Biochemist: This site on a bacterial carbonic anhydrase mixes exposed hydrophobic side chains with arginines and an aspartate. How does a nanobody cover the greasy parts while accommodating the charges?

The target is: MSHICDAIVVCCIDFRFQKFIRDWTDKNLAGKTFDLVGYAGSTKDLDTILKQIDISVRLHRITRVVLIHHEECGAYGSESTPDRHRNDLFKAKSSILSLNPHLTVDLYYLTLSGEFISVSNP

The starting nanobody is: QVQLVESGGGLVQAGGSLRLSCAASGFTSSIYLMAWFRRAPGKEREFVAAIRWSEGTTFYTDSVKGRFTISRDHAKNTVSLQMNSLRPEDTAVYYCATRPRDDNHLYWGQGTRVTVSA

Predicted structure:
């Protein structure tokens, strides 16, 4: 009971985006609780991120995963392109759902201007 | 080794009901999740329903909400899917799946065929 929350939010550590992410969670997760993971490159180190998500699934019984990648990610270097971020986000979603089919997984690409672009199949 | 045995599939007319059952065995740890998936001809396998084993929280895909009910029997390690108000588009092979608590693997049954005739 006391260890139950609604969601996990996964994002990069990049200082330029933290206020955008806080504003987003204040609006979109209003009245809900969530775990927060800040890790360089976000889902780039997928094995590490999957372990964190699994902790939230098993111990906090989350039902929603929010994965955020951002523009000009230092962990990606020259490979920080919208297509590369999109592909990595889809790979992460597929891996999460293969083990936890009951979860909702939302994917976002966050721009330097603070726009959250949904990365879902149009 | 984890084994899943589905039963209860068959042919039924639209508007009818079927109850699927899945018995799980061979665990080295407790069940975390039991789920039903389905695969219609020419389509990818899709999620139908799940039950979190410890507290009984249920999850359903939108197209089956209000018509299908997932339930569990702790003593027999059995999950059931009561399917009411069946439609031709529910025609598929239905698969039981389980995730044990201490395993990073989703185990699958062989499937049971459900055919809903107009």
């Amino acid at each position: 009971m006391s260890h139950i929350c609604d969601a996990i939010v996964v994002c990069c550590i990049d200082f330029r985006f933290q206020k955008f992410i806080r504003d987003w969670t204040d609006k979109n997760l209003a009245g809900k609780t969530f775990d927060l993971v800040g890790y360089a490159g976000s889902t780039k180190d997928l094995d590490t991120i999957l372990k964190q998500i699994d902790i939230s699934v098993r111990l906090h019984r989350i039902t929603r995963v929010v994965l955020i990648h951002h523009e000009e990610c230092g962990a990606y270097g020259s490979e920080s392109t919208p297509d590369r971020h999109r592909n990595d986000l889809f790979k992460a979603k597929s891996s999460i759902l293969s083990l936890n089919p009951h979860l909702t997984v939302d994917l976002y690409y966050l721009t330097l201007s603070g726009e959250f672009i949904s990365v879902s199949n149009p | 080794q984890v084994q899943l045995v589905e039963s209860g599939g068959g042919l039924v007319q639209a508007g009818g009901s079927l109850r699927l059952s899945c018995a799980a065995s061979g665990f080295t740890s407790s069940i975390y999740l039991m789920a039903w998936f389905r695969r219609a001809p020419g389509k990818e396998r899709e999620f139908v329903a799940a039950i979190r084993w410890s507290e009984g929280t249920t999850f359903y895909t939108d197209s089956v909400k209000g018509r299908f009910t997932i339930s569990r029997d702790h003593a027999k390690n059995t999950v059931s899917l009561q399917m009411n108000s069946l439609r031709p588009e529910d025609t598929a092979v239905y698969y039981c799946a389980t995730r044990p608590r201490d395993d990073n693997h989703l185990y699958w049954g062989q499937g049971t065929r459900v055919t809903v005739s107009a």

Structural biologist: We can compare each mutant with the template, meaning the best design so far. All structures and outcomes here are computed, with no assay behind them. Numbering runs sequentially along each chain rather than by an antibody scheme.

Biochemist: Binder L106, in CDR3, grazes target S98 and L99. With L to D at position 106, would the complex be more or less stable?

Structural biologist: Much less stable, by prediction, with no reliable binding pose. A carboxylate is probably costly to desolvate beside the target's leucine.

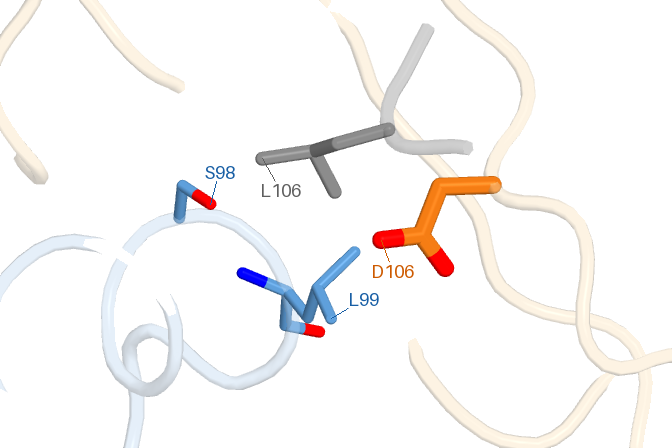
L to D at position 106 near target S98 and L99, with the old side chain gray, the new one orange and target residues blue. The close-ups each come from a single predicted structure, whose polar contacts are dashed; only those that persist from model to model count as bonds in the text.

Biochemist: Binder R52, in CDR2, lies against target R61. Is R to W at position 52 harmful or helpful?

Structural biologist: Very harmful, apparently: the prediction cannot place the binder with confidence. Arginines can stack despite their like charges, and a rigid indole may not fit the same space.

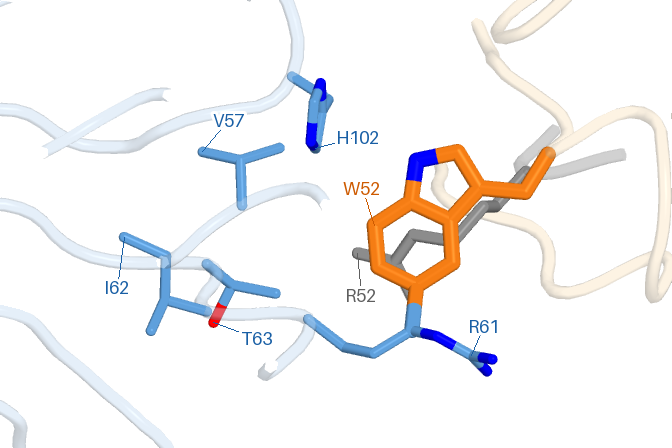
R to W at position 52, with target V57, R61, I62, T63 and H102.

Biochemist: In CDR1, Y32 rests on target V57 and hydrogen-bonds to its backbone, while S54 in CDR2 brushes target R61. Is binding lost with Y to I at position 32 plus S to G at position 54?

Structural biologist: Yes, predicted binding declines sharply, and no convincing pose remains. Losing the ring or loosening CDR2 could be responsible, but this mutant cannot separate them.

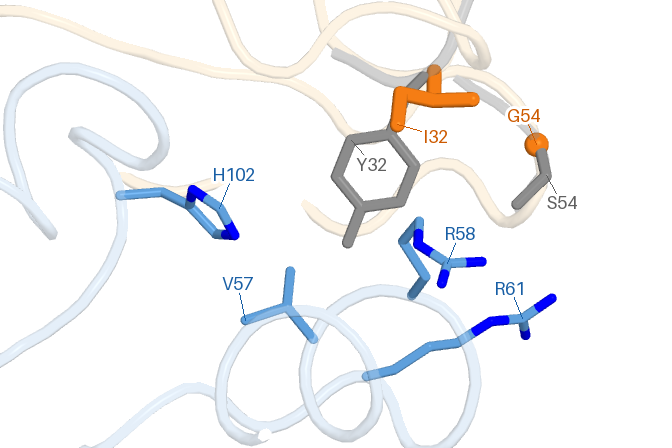
Y to I at position 32 and S to G at position 54, overlaid on the template's pose, with target V57, R58, R61 and H102.

Biochemist: CDR1's L33 sits against target P101 and H102. Would L to R at position 33 make the complex more or less stable?

Structural biologist: Far less stable in the model, which finds no dependable arrangement. The swap likely pushes a charge into a contact suited to a nonpolar side chain.

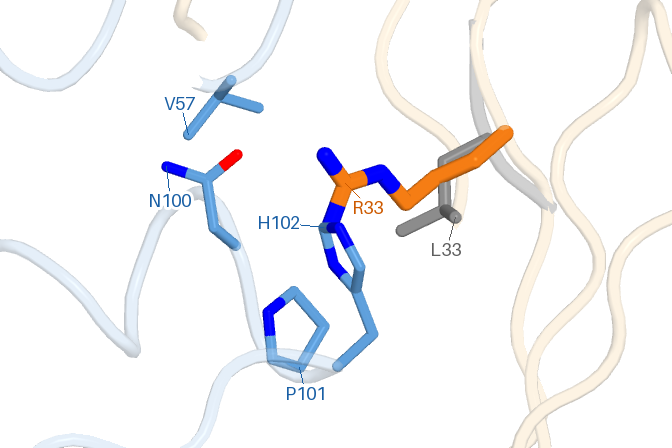
L to R at position 33, overlaid on the template's pose, with target V57, N100, P101 and H102.

Biochemist: In CDR3, R99 makes a salt bridge to target D54, hydrogen-bonds to target N100 and touches target L99, close to target R58. Binder H105 skims that same leucine. Is R to F at position 99 with H to Y at position 105 harmful or helpful?

Structural biologist: Strongly harmful, the prediction suggests, leaving the pose uncertain. Losing the arginine's polar bonds is a plausible cause, though the second swap may contribute.

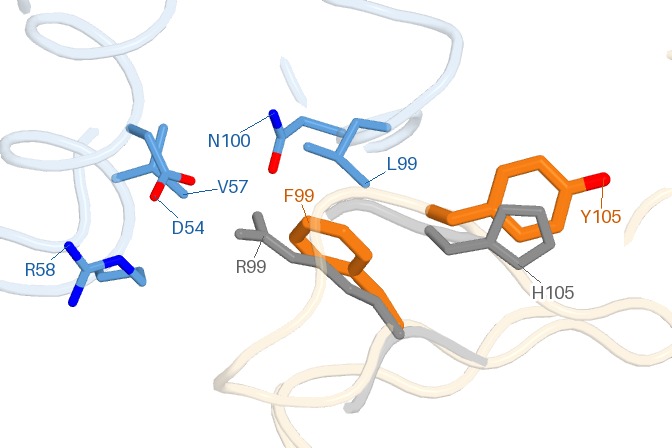
R to F at position 99 and H to Y at position 105, overlaid on the template's pose, with target D54, V57, R58, L99 and N100.

Biochemist: Binder R101, in CDR3, only just reaches target R58. Is binding lost with R to E at position 101?

Structural biologist: No, predicted binding improves, and this becomes the template. E101 still hardly meets target R58, while binder L106 gains contact with target P101. A negative charge probably suits the arginine-rich surroundings better, even without a salt bridge.

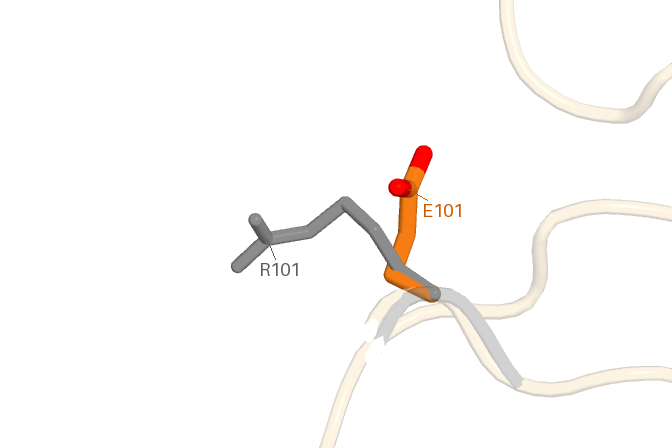
R to E at position 101, with no target residue close enough to be drawn.

Biochemist: Binder Y32 still touches and hydrogen-bonds to target V57, and CDR3's N104 now grazes target L99. With Y to F at position 32 and N to E at position 104, is the complex more or less stable?

Structural biologist: More stable, as modelled, so both swaps carry forward. F32 stays against target V57 without the hydrogen bond, suggesting the hydroxyl is dispensable. E104 lands near the like charge of target D54. These contacts don't explain the gain, and neither swap can take sole credit.

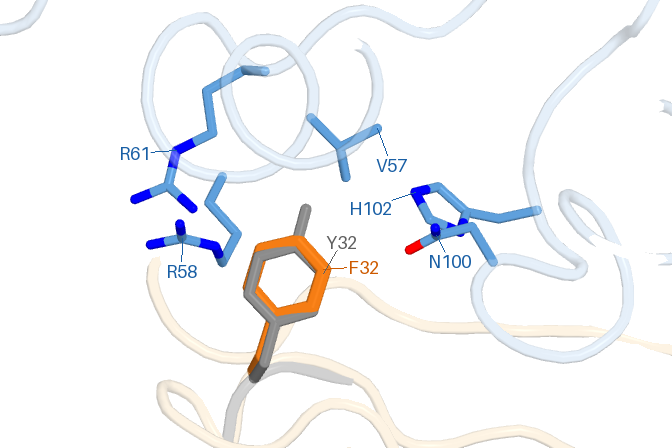
Y to F at position 32, with target V57, R58, R61, N100 and H102.

Biochemist: D103, in CDR3, has no consistent contact with the target. Is D to A at position 103 harmful or helpful?

Structural biologist: Very helpful, by prediction, and it joins the template. A103 merely brushes target L99, but binder F32, F47 and L106 gain contacts with target R58, H102 and L99, respectively. Removing an unpaired charge near a hydrophobic patch may let the whole face settle closer.

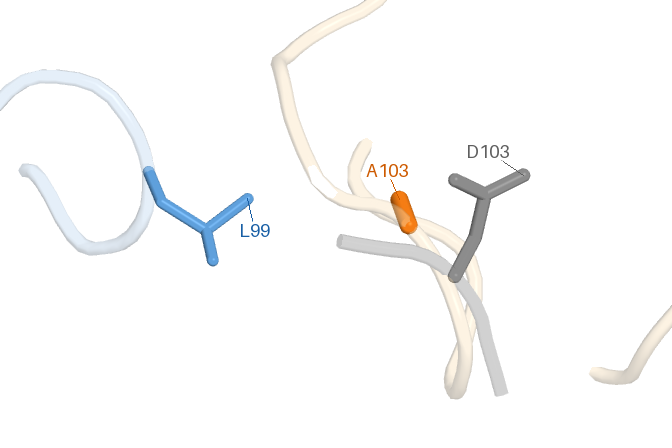
D to A at position 103, with target L99.

Biochemist: Binder F32 now spans target V57 and R58. Is binding lost with F to I at position 32?

Structural biologist: Yes, computed binding declines. I32 keeps target R58 but loses V57, and binder R99 no longer leans on R58. A flat ring seems to cover this stretch of helix better than a shorter, branched chain.

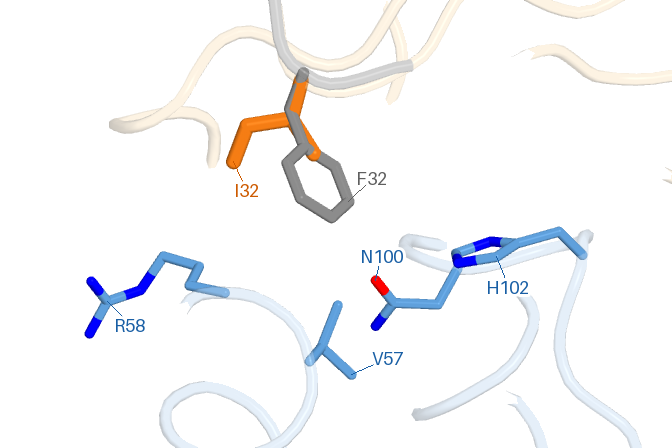
F to I at position 32, with target V57, R58, N100 and H102.

Biochemist: CDR2's F59 covers target T63 and H102. Would F to L at position 59 leave the complex more or less stable?

Structural biologist: Much less stable, the model says. L59 retains only target H102. Binder S54 loses a hydrogen bond the template makes to target R61, and binder R99 comes off target R58. New hydrogen bonds involving backbone atoms link binder R52, R99 and E101 to the target, but they apparently cannot make up for the ring's lost reach.

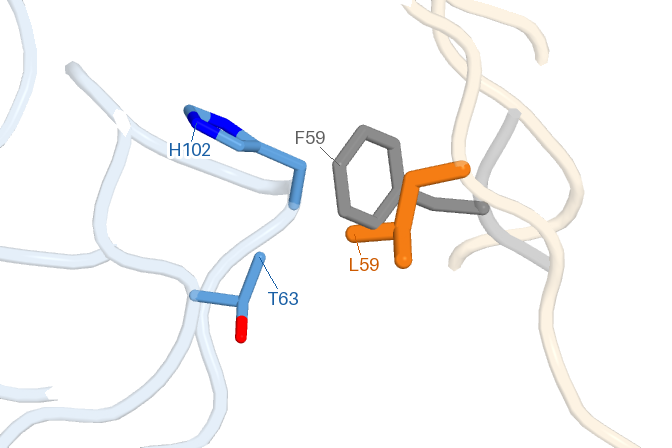
F to L at position 59, with target T63 and H102.

Biochemist: Binder A103 lightly touches target L99. Is A to F at position 103 harmful or helpful?

Structural biologist: Very harmful, according to the prediction. The ring finds no lasting partner, and binder F47 loses target H102. Extra bulk may disturb how the loop sits without burying any useful surface.

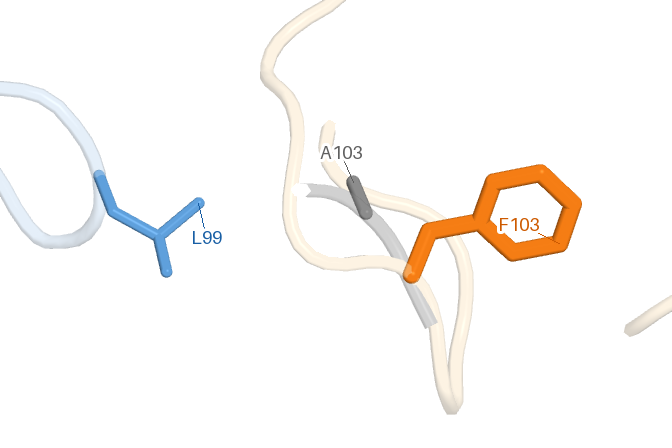
A to F at position 103, with target L99.

Biochemist: Binder L33 still rests on target P101 and H102. Is binding lost with L to D at position 33?

Structural biologist: Yes, expected binding falls steeply, with no trustworthy pose. Since both charges fare badly here, the position probably needs hydrophobic contact with the target's rings.

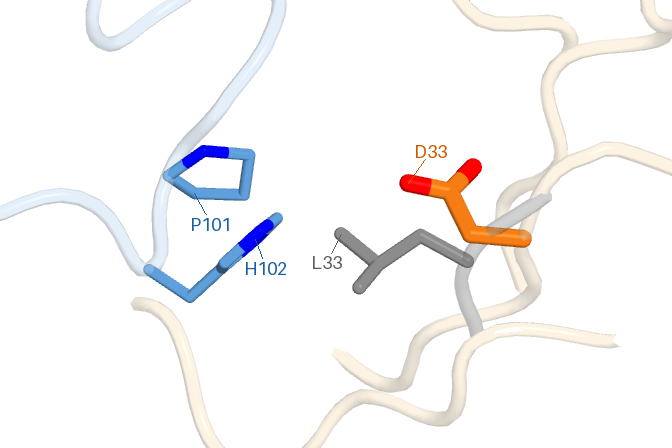
L to D at position 33, with target P101 and H102.

Biochemist: Binder L106 now nestles against target L99 and P101. With L to F at position 106, would the complex be more or less stable?

Structural biologist: Far less stable, as computed. F106 keeps both partners, while binder R99 gives up packing against target R58 and gains a hydrogen bond to the backbone of target L99. The ring may shift the fit, but the contacts don't account for so large a drop.

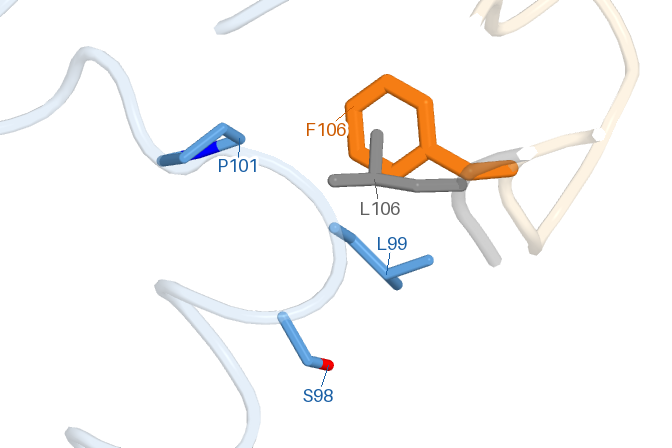
L to F at position 106, with target S98, L99 and P101.

Biochemist: Given binder A103's glancing contact with target L99, is A to W at position 103 harmful or helpful?

Structural biologist: Strongly harmful in the model. Tryptophan only skims that leucine, and binder F47 again loses target H102. With alanine ahead of aspartate and both aromatics, this spot seems to prefer something small and neutral.

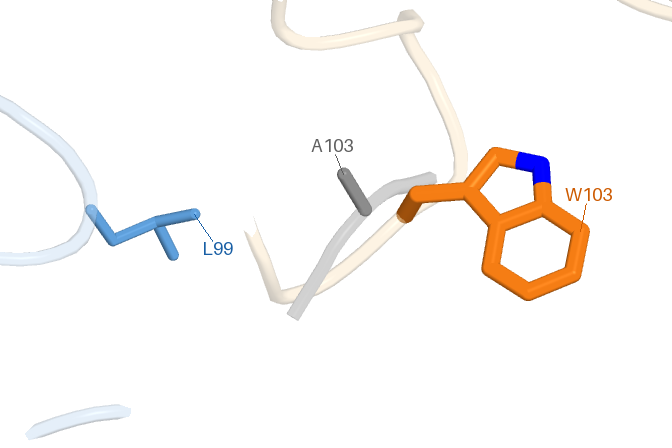
A to W at position 103, with target L99.

Biochemist: Binder R52 lies along target R61 despite their like charges, and binder L106 meets target L99 and P101. Is binding lost with R to L at position 52 plus L to V at position 106?

Structural biologist: Yes, modelled binding declines greatly. L52 just grazes target H102, and V106 keeps only target L99. Binder S54 loses its bond to target R61, while binder R99 trades packing against target R58 for a bond to the backbone of target L99. Both replacements may be too short, though their effects can't be separated.

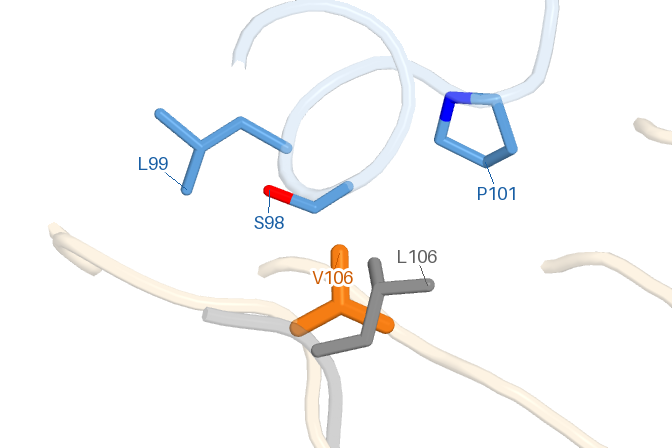
L to V at position 106, with target S98, L99 and P101.

Biochemist: Binder R99 forms a salt bridge with target D54, hydrogen-bonds to target N100 and lies against target R58 and L99. Would R to V at position 99 make the complex more or less stable?

Structural biologist: Much less stable, by prediction. V99 only brushes target R58 and L99, and a new hydrogen bond from binder A103's backbone to target R58 does not seem to compensate. The arginine's reach and polar bonds probably anchor CDR3.

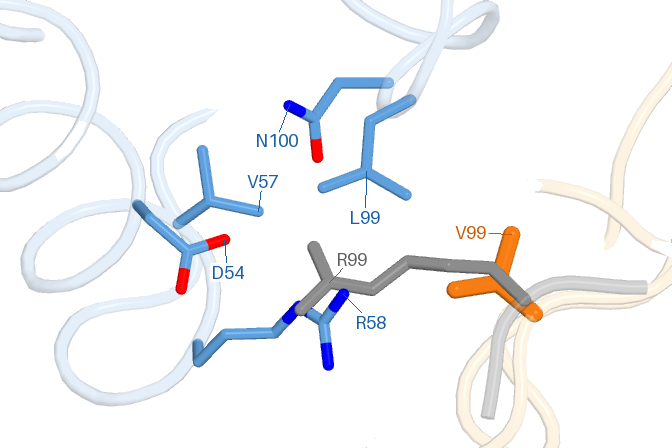
R to V at position 99, with target D54, V57, R58, L99 and N100.

Biochemist: Binder S54 hydrogen-bonds to target R61. Is S to P at position 54 harmful or helpful?

Structural biologist: Neither, apparently: predicted binding is about the same, so the template keeps serine. Proline scarcely touches target R61, but binder R52 now hydrogen-bonds to that residue's backbone, and the backbone of binder W53 bonds to R61 too. These may offset the lost serine bond and the contacts that binder F32 and F47 lose with target R58 and H102.

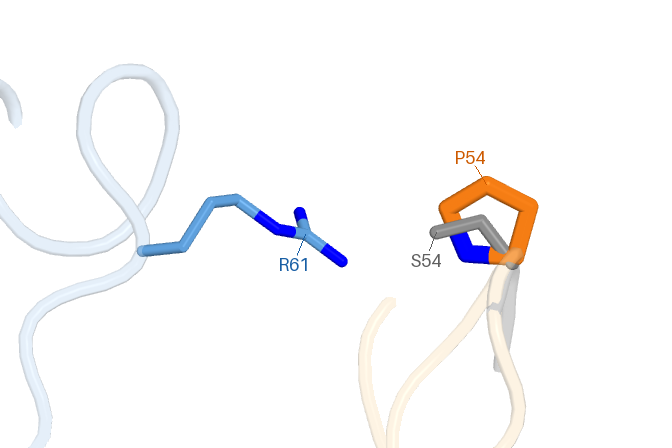
S to P at position 54, with target R61.

Biochemist: Which design comes out best?

Structural biologist: The one carrying F32, E101, A103 and E104, predicted to bind far better than the start: QVQLVESGGGLVQAGGSLRLSCAASGFTSSIFLMAWFRRAPGKEREFVAAIRWSEGTTFYTDSVKGRFTISRDHAKNTVSLQMNSLRPEDTAVYYCATRPEDAEHLYWGQGTRVTVSA

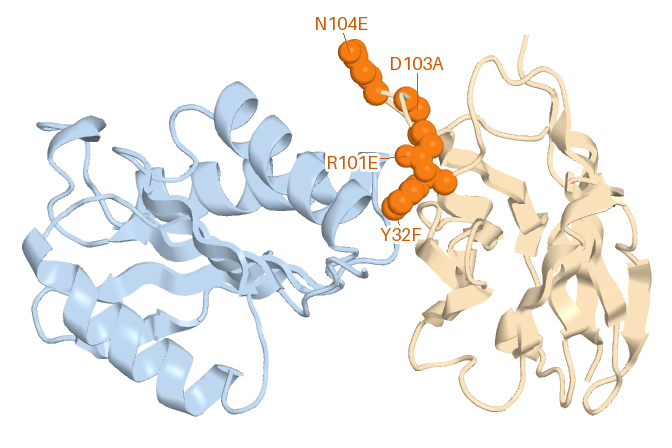
The final complex, with the target pale blue, the binder pale orange and side chains that differ from the start as orange spheres.

Biochemist: What does this target want from a binder?

Structural biologist: The predictions favor hydrophobic cover for target L99, P101 and H102, supplied by binder L33, F59 and L106 and framework F37 and F47. They favor a ring at binder position 32, arginine at 99 to reach target D54 and N100, and arginine at 52 against target R61. In CDR3 they prefer glutamate to arginine at 101, and a small neutral residue at 103. They disfavor charge at 33, aspartate or phenylalanine at 106, bulky rings at 52 or 103, and shorter side chains at 59 or 99.